Our target was an RNHCP domain-containing protein from Syntrophomonadaceae.

Target sequence: MLKPEGVKLSIQCPACKRSSEEYSWTMKTAAMFSIGEDTCPGVLQVMLATLDGEGEYFDGYRMVCPRCHNGVNFDEIQLPAEEEIRAYAEAAGEEYRNLWL

Starting antibody Fv, each chain numbered sequentially: VH: EVQLLESGGGLVQPGGSLRLSCAASGITFAEHPIDYWVRQAPGKGLEWIGSIIGEGSPKTYYADSAKGRFTISRDNSKNTLYLQMNSLRAEDTAVYYCARAWLTLGKISELWGQGTLVTVSS VL: DIQMTQSPSSLSASVGDRVTITCQASESINNKKLAWYQQKPGKAPKLLIYRASTLQSGVPSRFSGSGSGTDFTLTISSLQPEDFATYYCQQMLSVRRKSSTFGGGTKVEIK

The predicted pose of the binder on its target:
Amino acid sequence: MLKPEGVKLSIQCPACKRSSEEYSWTMKTAAMFSIGEDTCPGVLQVMLATLDGEGEYFDGYRMVCPRCHNGVNFDEIQLPAEEEIRAYAEAAGEEYRNLWL
Amino acid sequence: EVQLLESGGGLVQPGGSLRLSCAASGITFAEHPIDYWVRQAPGKGLEWIGSIIGEGSPKTYYADSAKGRFTISRDNSKNTLYLQMNSLRAEDTAVYYCARAWLTLGKISELWGQGTLVTVSS
Amino acid sequence: DIQMTQSPSSLSASVGDRVTITCQASESINNKKLAWYQQKPGKAPKLLIYRASTLQSGVPSRFSGSGSGTDFTLTISSLQPEDFATYYCQQMLSVRRKSSTFGGGTKVEIK
Repeated sequence: MLKPEGVKLSIQCPACKRSSEEYSWTMKTAAMFSIGEDTCPGVLQVMLATLDGEGEYFDGYRMVCPRCHNGVNFDEIQLPAEEEIRAYAEAAGEEYRNLWL
Repeated sequence: EVQLLESGGGLVQPGGSLRLSCAASGITFAEHPIDYWVRQAPGKGLEWIGSIIGEGSPKTYYADSAKGRFTISRDNSKNTLYLQMNSLRAEDTAVYYCARAWLTLGKISELWGQGTLVTVSS
Repeated sequence: DIQMTQSPSSLSASVGDRVTITCQASESINNKKLAWYQQKPGKAPKLLIYRASTLQSGVPSRFSGSGSGTDFTLTISSLQPEDFATYYCQQMLSVRRKSSTFGGGTKVEIK
């Protein structure tokens, strides 16, 4: 389990309006959508690709809120500030940034 | 082993139609690929024709030379990408390549087919 | 759509030479979208470099890419016999621009 230590990145659910940390979104999303080893990319990877102008690789990515269990499209969330995402990614490390479940 | 193989090329008269297929063999579909068609006229450079992205409700993008005449589609159950070409002209004569790009583990991977020749001539 | 202009269109070189090929975009582009390809006659193109400077797996370290904005460079530090080919730059698909564009190509020939 590669949970980032000492840092958080919060994402508000557009359906229930509650916020959860990126790790929880990633784990819940993979639990619902992964169909085998390494078939579901982590939410942080999708965010970074979007900031880097490579979001085309994840077009149509769906996430599951860890609180209300609603599926949401990635394009419906309010992205955290770029500097927050990048600081979180640096603290999380390369292995977590490239996590597939 | 991952491979793409184009088929459906051949000789066609101006104004005619062809449907090219690009079959992936030895792989399952990447869940989030960008697929595209590129052509190369004899002795000329590479020309992007169009791309298809997205899961569920895919989005397509086309070069000006293809808009209104060519349609890209995918059938995920068959691991196959298609290029429907209508109203063909002599300048559409080229080798047509399909390509697939995907992002995993922080790296971009890309695979090309071997190409299929389309000749548009009377 | 943007235009990608490669220079030179062809060059002659000897084994061991340093070769430099340039690609100029008509507008500033995202470095993450800039790629370089090698193509030999009768073969599909092969991706060499993506994100302007990242070598694709299996590509020899004599290949390097650099640049930003509108100006990009592919360098071969010491040309080898297997490097005689045509090289293309590409802006990979940009959903913002709704397009992708290849450069016109640079043919590298034996002197």

Every structure and every effect of a change described here was predicted by computer, and none was measured.

## Trial 1: Light-chain K33S

We began with light-chain K33S, in CDR-L1. The lysine made a salt bridge with target E56 and a hydrogen bond to the backbone of target G53. Predicted affinity after the change stood below that of the baseline, the best design so far, so we kept the starting sequence. The variant could not be placed reliably on the target. A short, neutral serine probably could not replace those bonds.

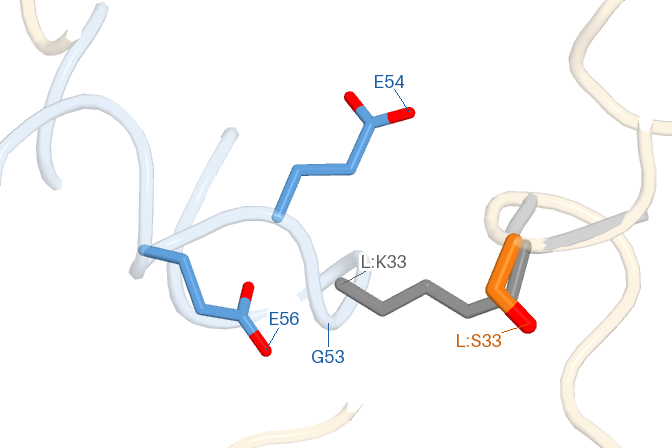
Light-chain K33S laid onto the earlier pose, with the old side chain gray, the new one orange, and target G53, E54 and E56 blue. The close-ups each come from a single predicted structure, whose polar contacts are dashed; the discussion ignores those that don't recur across predictions.

## Trial 2: Heavy-chain I108P

Next came heavy-chain I108P, in CDR-H3, where isoleucine rested against target Y57. Introducing proline decreased the predicted affinity. No dependable pose emerged, but proline restricts the backbone and lacks an amide hydrogen, so it may have distorted the loop.

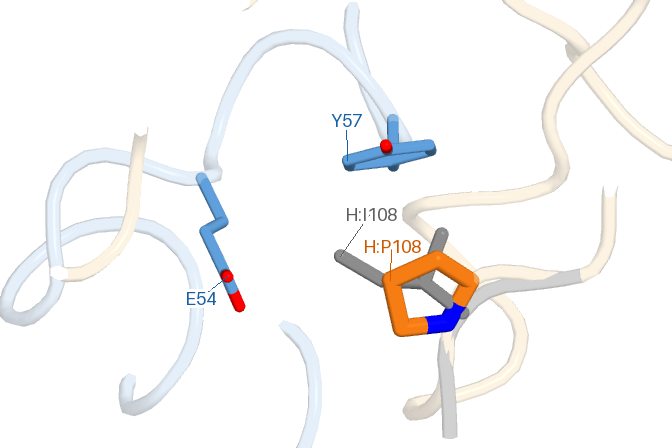
Heavy-chain I108P overlaid on the earlier pose, with target E54 and Y57.

## Trial 3: Heavy-chain L103S

In the same loop, heavy-chain L103S replaced a leucine lying against target Y57 and F58. This binder was expected to bind less avidly than the baseline. Its placement was uncertain, though a small, polar serine would plausibly cover two aromatic rings poorly.

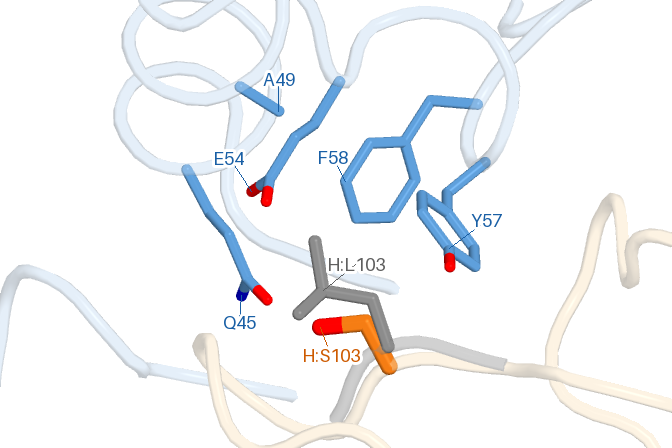
Heavy-chain L103S overlaid on the earlier pose, with target E54, Y57 and F58 among its neighbors.

## Trial 4: Light-chain R51K

Light-chain R51, in CDR-L2, formed a salt bridge with target E54, and R51K exchanged one positive residue for another. The computed interface came out worse than the baseline's. There was no trustworthy pose to inspect, but the result suggested that arginine's broad guanidinium group offered something beyond charge.

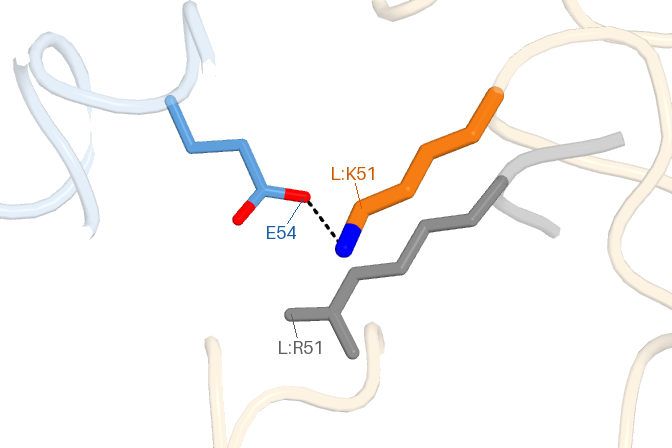
Light-chain R51K beside target E54.

## Trial 5: Light-chain N30V

Back in CDR-L1, light-chain N30V replaced an asparagine that hydrogen-bonded to the backbone of target D52. Under this change, predicted affinity moved downward, and the starting design remained our baseline. The binding geometry was left unresolved. Valine's side chain cannot form hydrogen bonds, which may explain the loss.

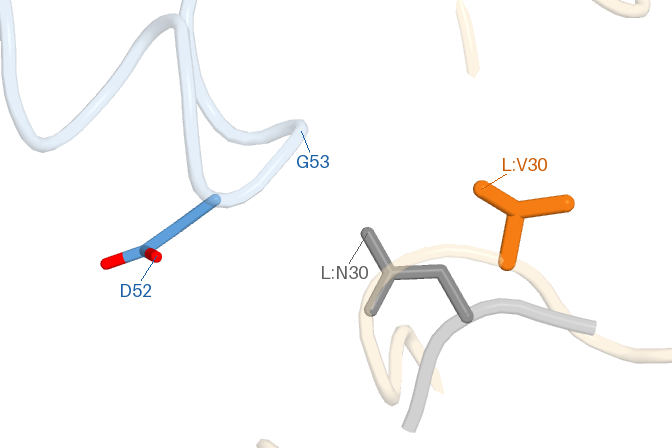
Light-chain N30V overlaid on the earlier pose, with target D52 and G53.

## Trial 6: Heavy-chain H32Y and L105R

Here two heavy-chain changes came together, H32Y in CDR-H1 and L105R in CDR-H3. The histidine leaned on target F58, while the leucine only grazed target Q45, N98 and W100. With both changes, the complex was predicted to form more readily, and this became the baseline.

The tyrosine spread across target P41, F58 and Y61. The arginine made a salt bridge with target D38 and, through its backbone, a hydrogen bond to target Q45. Either the broader aromatic packing or the new polar bonds could have helped, and we could not separate them.

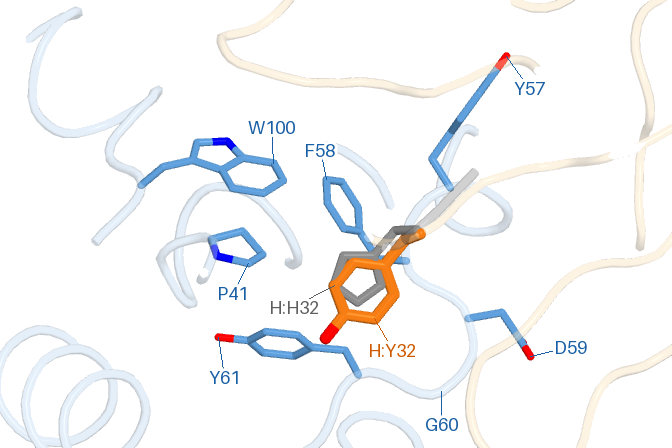
Heavy-chain H32Y among target residues including P41, F58 and Y61.

## Trial 7: Heavy-chain E110F and light-chain L93F

This trial paired heavy-chain E110F, in CDR-H3, with light-chain L93F, in CDR-L3. The glutamate had no consistent target contact, and the leucine just brushed target E56. Predicted affinity stood above the baseline's, so both changes were carried forward.

Light-chain F93 settled against target E56, while heavy-chain F110 found no regular partner and heavy-chain K59 lost its packing with target D59. The light-chain ring may have covered the carbon stretch of E56 better, although an indirect effect of removing the heavy-chain negative charge was also possible.

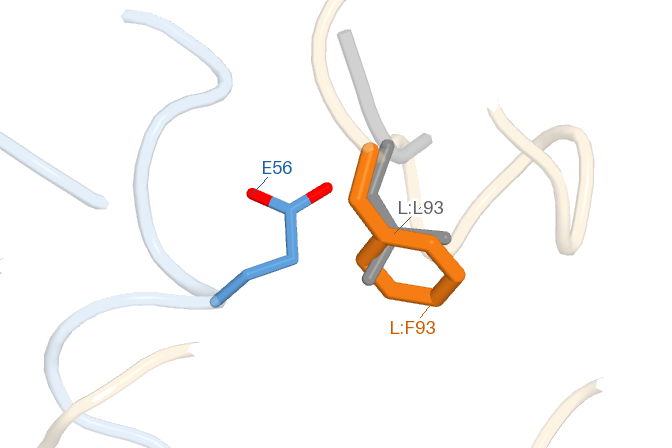
Light-chain L93F beside target E56.

## Trial 8: Heavy-chain I108P

Heavy-chain I108P then returned on the updated baseline, where isoleucine still lay against target Y57. Introducing it lowered the predicted affinity, so isoleucine stayed. This time we had a pose: proline scarcely reached Y57, and heavy-chain L103 lost a contact with target E54. That fitted the idea of a disturbance spreading along the loop.

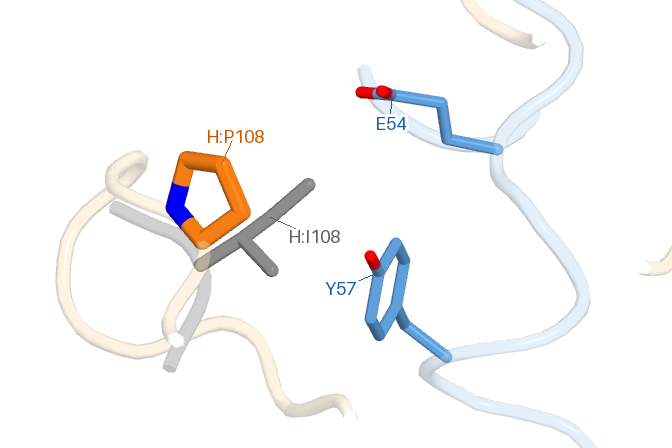
Heavy-chain I108P with target E54 and Y57.

## Trial 9: Heavy-chain E31P

Heavy-chain E31P put a proline into CDR-H1, replacing a glutamate with no lasting target contact. The resulting binder was expected to bind more avidly, and it became the baseline. Proline sat against target W100, although packing was lost between heavy-chain L103 and target E54, and between heavy-chain R105 and target D38. Proline rings often stack well on tryptophan, and that gain may have outweighed the losses.

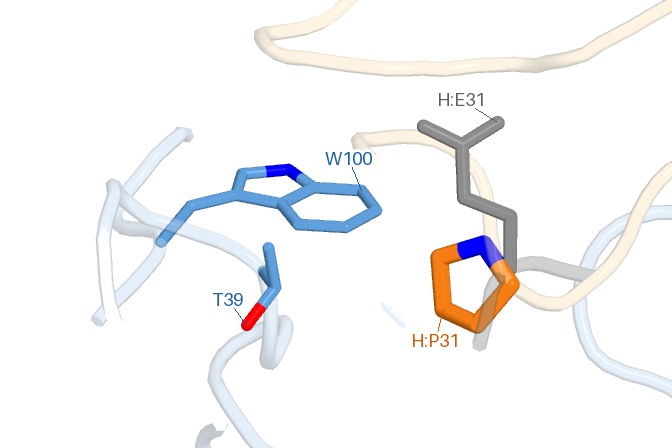
Heavy-chain E31P with target T39 and W100.

## Trial 10: Heavy-chain I53L and light-chain N31S

Heavy-chain I53L, in CDR-H2, arrived with light-chain N31S, in CDR-L1. The isoleucine touched target D59, and the asparagine had no stable partner on the target. The computed interface was about as good as the baseline's, and neither change was kept. Leucine rested on target E56 instead, while serine remained unengaged, so one modest contact had apparently been traded for another.

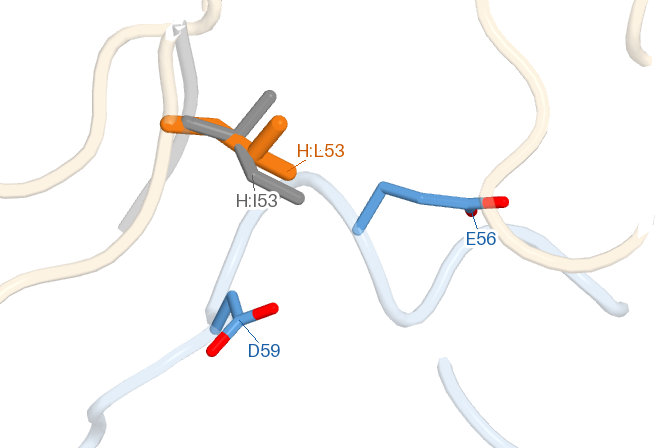
Heavy-chain I53L with target E56 and D59.

## Trial 11: Heavy-chain L103M

Heavy-chain L103M brought us back to the leucine against target Y57 and F58. Under this change, predicted affinity moved upward, and methionine joined the baseline.

It held both aromatic contacts and also reached target E54. Nearby, the backbone hydrogen bond from heavy-chain G106 switched from target N98 to Q45. Taken with the serine result, this suggested that the site favored a sizeable hydrophobic side chain, with flexible methionine fitting better than branched leucine.

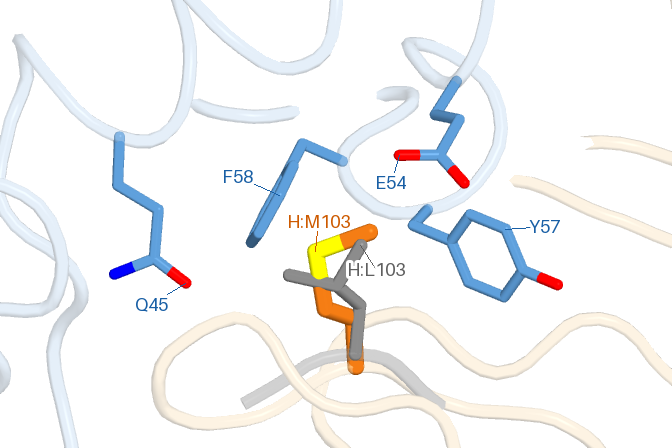
Heavy-chain L103M with target Q45, E54, Y57 and F58.

## Trial 12: Light-chain R51K and S94F

Light-chain R51K now came with light-chain S94F, in CDR-L3. The arginine formed its salt bridge with target E54, and the serine lightly touched target E56. The complex was predicted to form far less readily, and the pair was dropped.

Lysine kept the salt bridge, and phenylalanine only skimmed target G53 and E56. Elsewhere, light-chain K33 lost its packing with target E54, while light-chain F93 lost its packing and V95 its backbone hydrogen bond with target E56. The bulky ring may have displaced CDR-L3, but R51K had already hurt alone, so we could not blame S94F for everything.

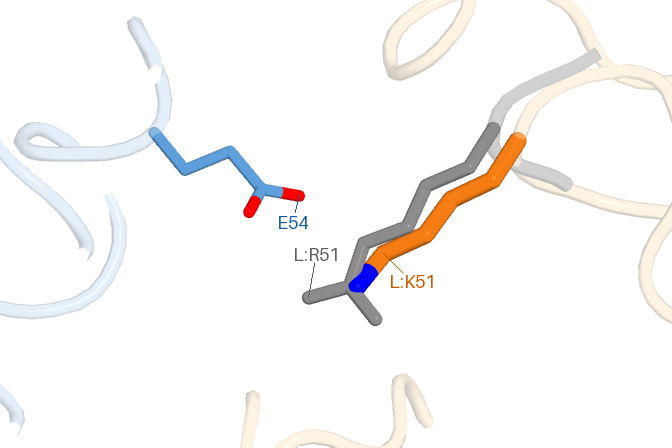
Light-chain R51K with target E54.

## Trial 13: Heavy-chain W102L and I108F

Heavy-chain W102L and I108F both lay in CDR-H3 near target Y57, which the tryptophan grazed and the isoleucine pressed against. Predicted affinity afterward stood far below that of the baseline, which we retained.

Each new residue touched Y57 much as its predecessor had, but heavy-chain M103 and light-chain K33 both lost packing with target E54. These contacts hardly explained so large a drop. Perhaps moving the bulk around altered the loop's internal support.

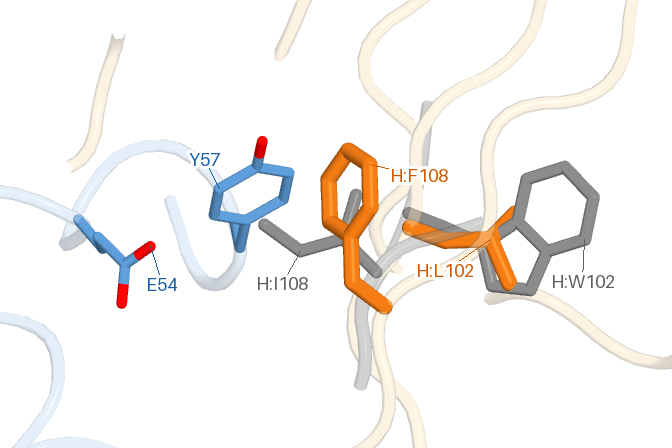
Heavy-chain I108F and W102L with target E54 and Y57.

## Trial 14: Heavy-chain I53W and A101D

The next pair was heavy-chain I53W and A101D. The isoleucine contacted target D59, and the alanine, in CDR-H3, by now only brushed target Y57. Introducing both left predicted affinity about unchanged, and the baseline stayed.

Tryptophan lay against target E56 and D59 and hydrogen-bonded to the latter, aspartate met target Y57, and light-chain K32 gained a salt bridge with target D52. However, light-chain K33 lost its hold on target G53 and E54, and light-chain F93 its packing with target E56. Gains and losses seemed to cancel.

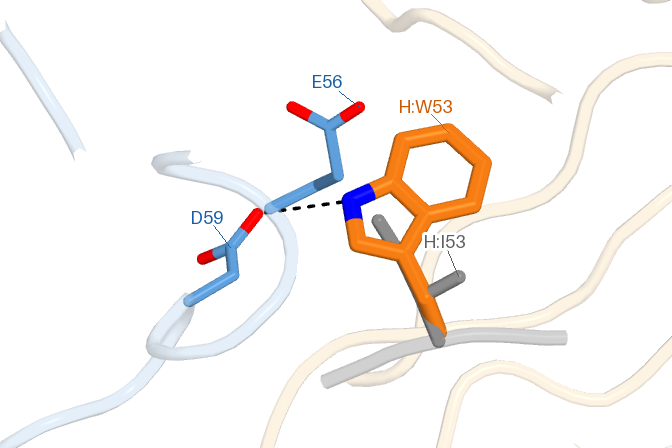
Heavy-chain I53W with target E56 and D59.

## Trial 15: Heavy-chain F29L and light-chain V95S

Heavy-chain F29L, in CDR-H1, was combined with light-chain V95S, in CDR-L3. The phenylalanine made glancing contact with target T39 and W100. The valine rested on target E56 and hydrogen-bonded to it through its own backbone. This binder was expected to bind about as avidly as the baseline and was not adopted.

Leucine had no persistent contact, while serine preserved both interactions with E56. A backbone bond can survive a different side chain, which probably explained the tolerance there.

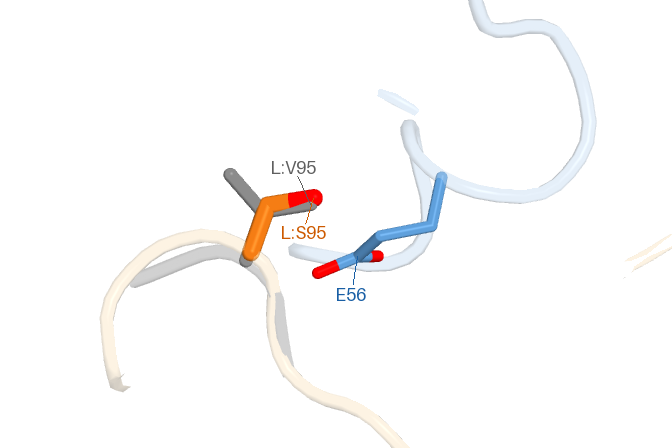
Light-chain V95S beside target E56.

## Trial 16: Heavy-chain R105F

Heavy-chain R105F replaced an arginine that lay against target D38 and W100 and formed a salt bridge with D38. The computed interface was roughly equal to the baseline's, so arginine stayed. Phenylalanine touched the same two residues without the salt bridge, suggesting that charge was dispensable here when a large side chain supplied the packing.

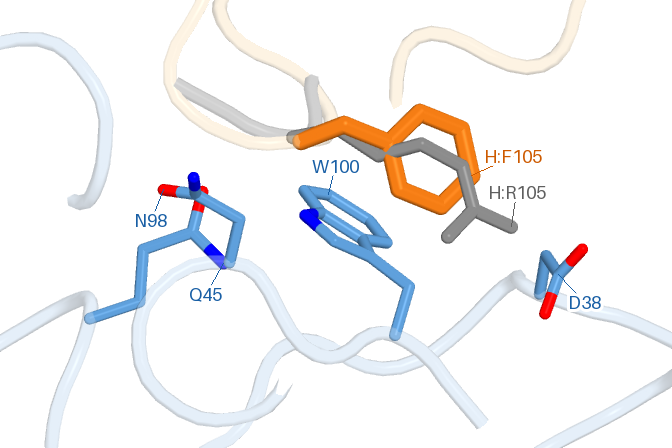
Heavy-chain R105F with target D38, Q45, N98 and W100.

## Trial 17: Heavy-chain I34A

Heavy-chain I34A shortened a CDR-H1 side chain that sat against target E56 and Y57. Under this change, predicted affinity moved downward, and we kept isoleucine.

Alanine reached only Y57. Heavy-chain I53 and A101 picked up packing with target E56 and Y57, respectively, but light-chain K33 lost its hydrogen bond to target G53, and light-chain F93 and V95 each lost an interaction with E56. The isoleucine's bulk probably helped seat the target against both chains.

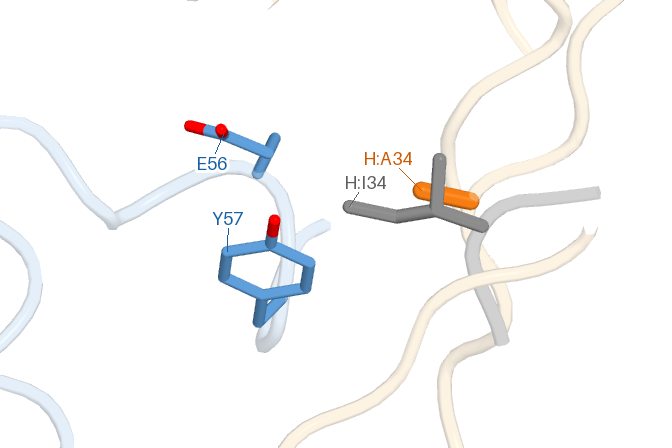
Heavy-chain I34A with target E56 and Y57.

## The overall design and its lessons

The best design was the one from trial 11, carrying heavy-chain E31P, H32Y, L103M, L105R and E110F, with light-chain L93F. It was predicted to bind far better than the start, and its interface was modelled with confidence.

Final sequence: VH: EVQLLESGGGLVQPGGSLRLSCAASGITFAPYPIDYWVRQAPGKGLEWIGSIIGEGSPKTYYADSAKGRFTISRDNSKNTLYLQMNSLRAEDTAVYYCARAWMTRGKISFLWGQGTLVTVSS VL: DIQMTQSPSSLSASVGDRVTITCQASESINNKKLAWYQQKPGKAPKLLIYRASTLQSGVPSRFSGSGSGTDFTLTISSLQPEDFATYYCQQMFSVRRKSSTFGGGTKVEIK

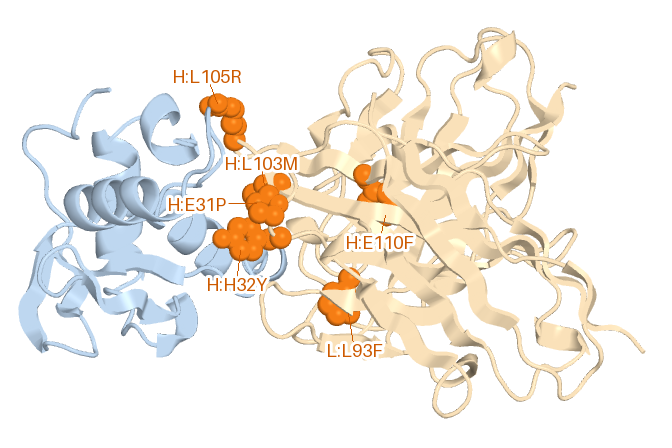
The whole final complex, with the target pale blue, the binder pale orange and the side chains that differ from the start as orange spheres.

So what did this target want? Around target Y57 and F58, the predictions favored substantial hydrophobic side chains: heavy-chain I34, I108 and, in preference to leucine, M103. They also favored heavy-chain P31, near target W100. Aromatic rings at heavy-chain 32, spanning target P41, F58 and Y61, and at light-chain 93, against target E56, belonged to successful pairs, though neither was tested alone.

Along the target's acidic stretch from D52 to E56, the predictions favored hydrogen-bond donors and positive charge, specifically light-chain N30, K33 and R51. Target D59 was held by heavy-chain K59 and the backbone of heavy-chain E55, neither of which was varied. There was more freedom at heavy-chain 105, where arginine and phenylalanine served alike, and apparently at heavy-chain 53 and light-chain 95.

The changes to avoid were shrinking heavy-chain 34 or 103, putting proline at heavy-chain 108, and disturbing the light-chain polar contacts, even with lysine for arginine. The largest predicted losses came from two pairs that included phenylalanine at light-chain 94 or heavy-chain 108, so extra bulk at those positions called for caution.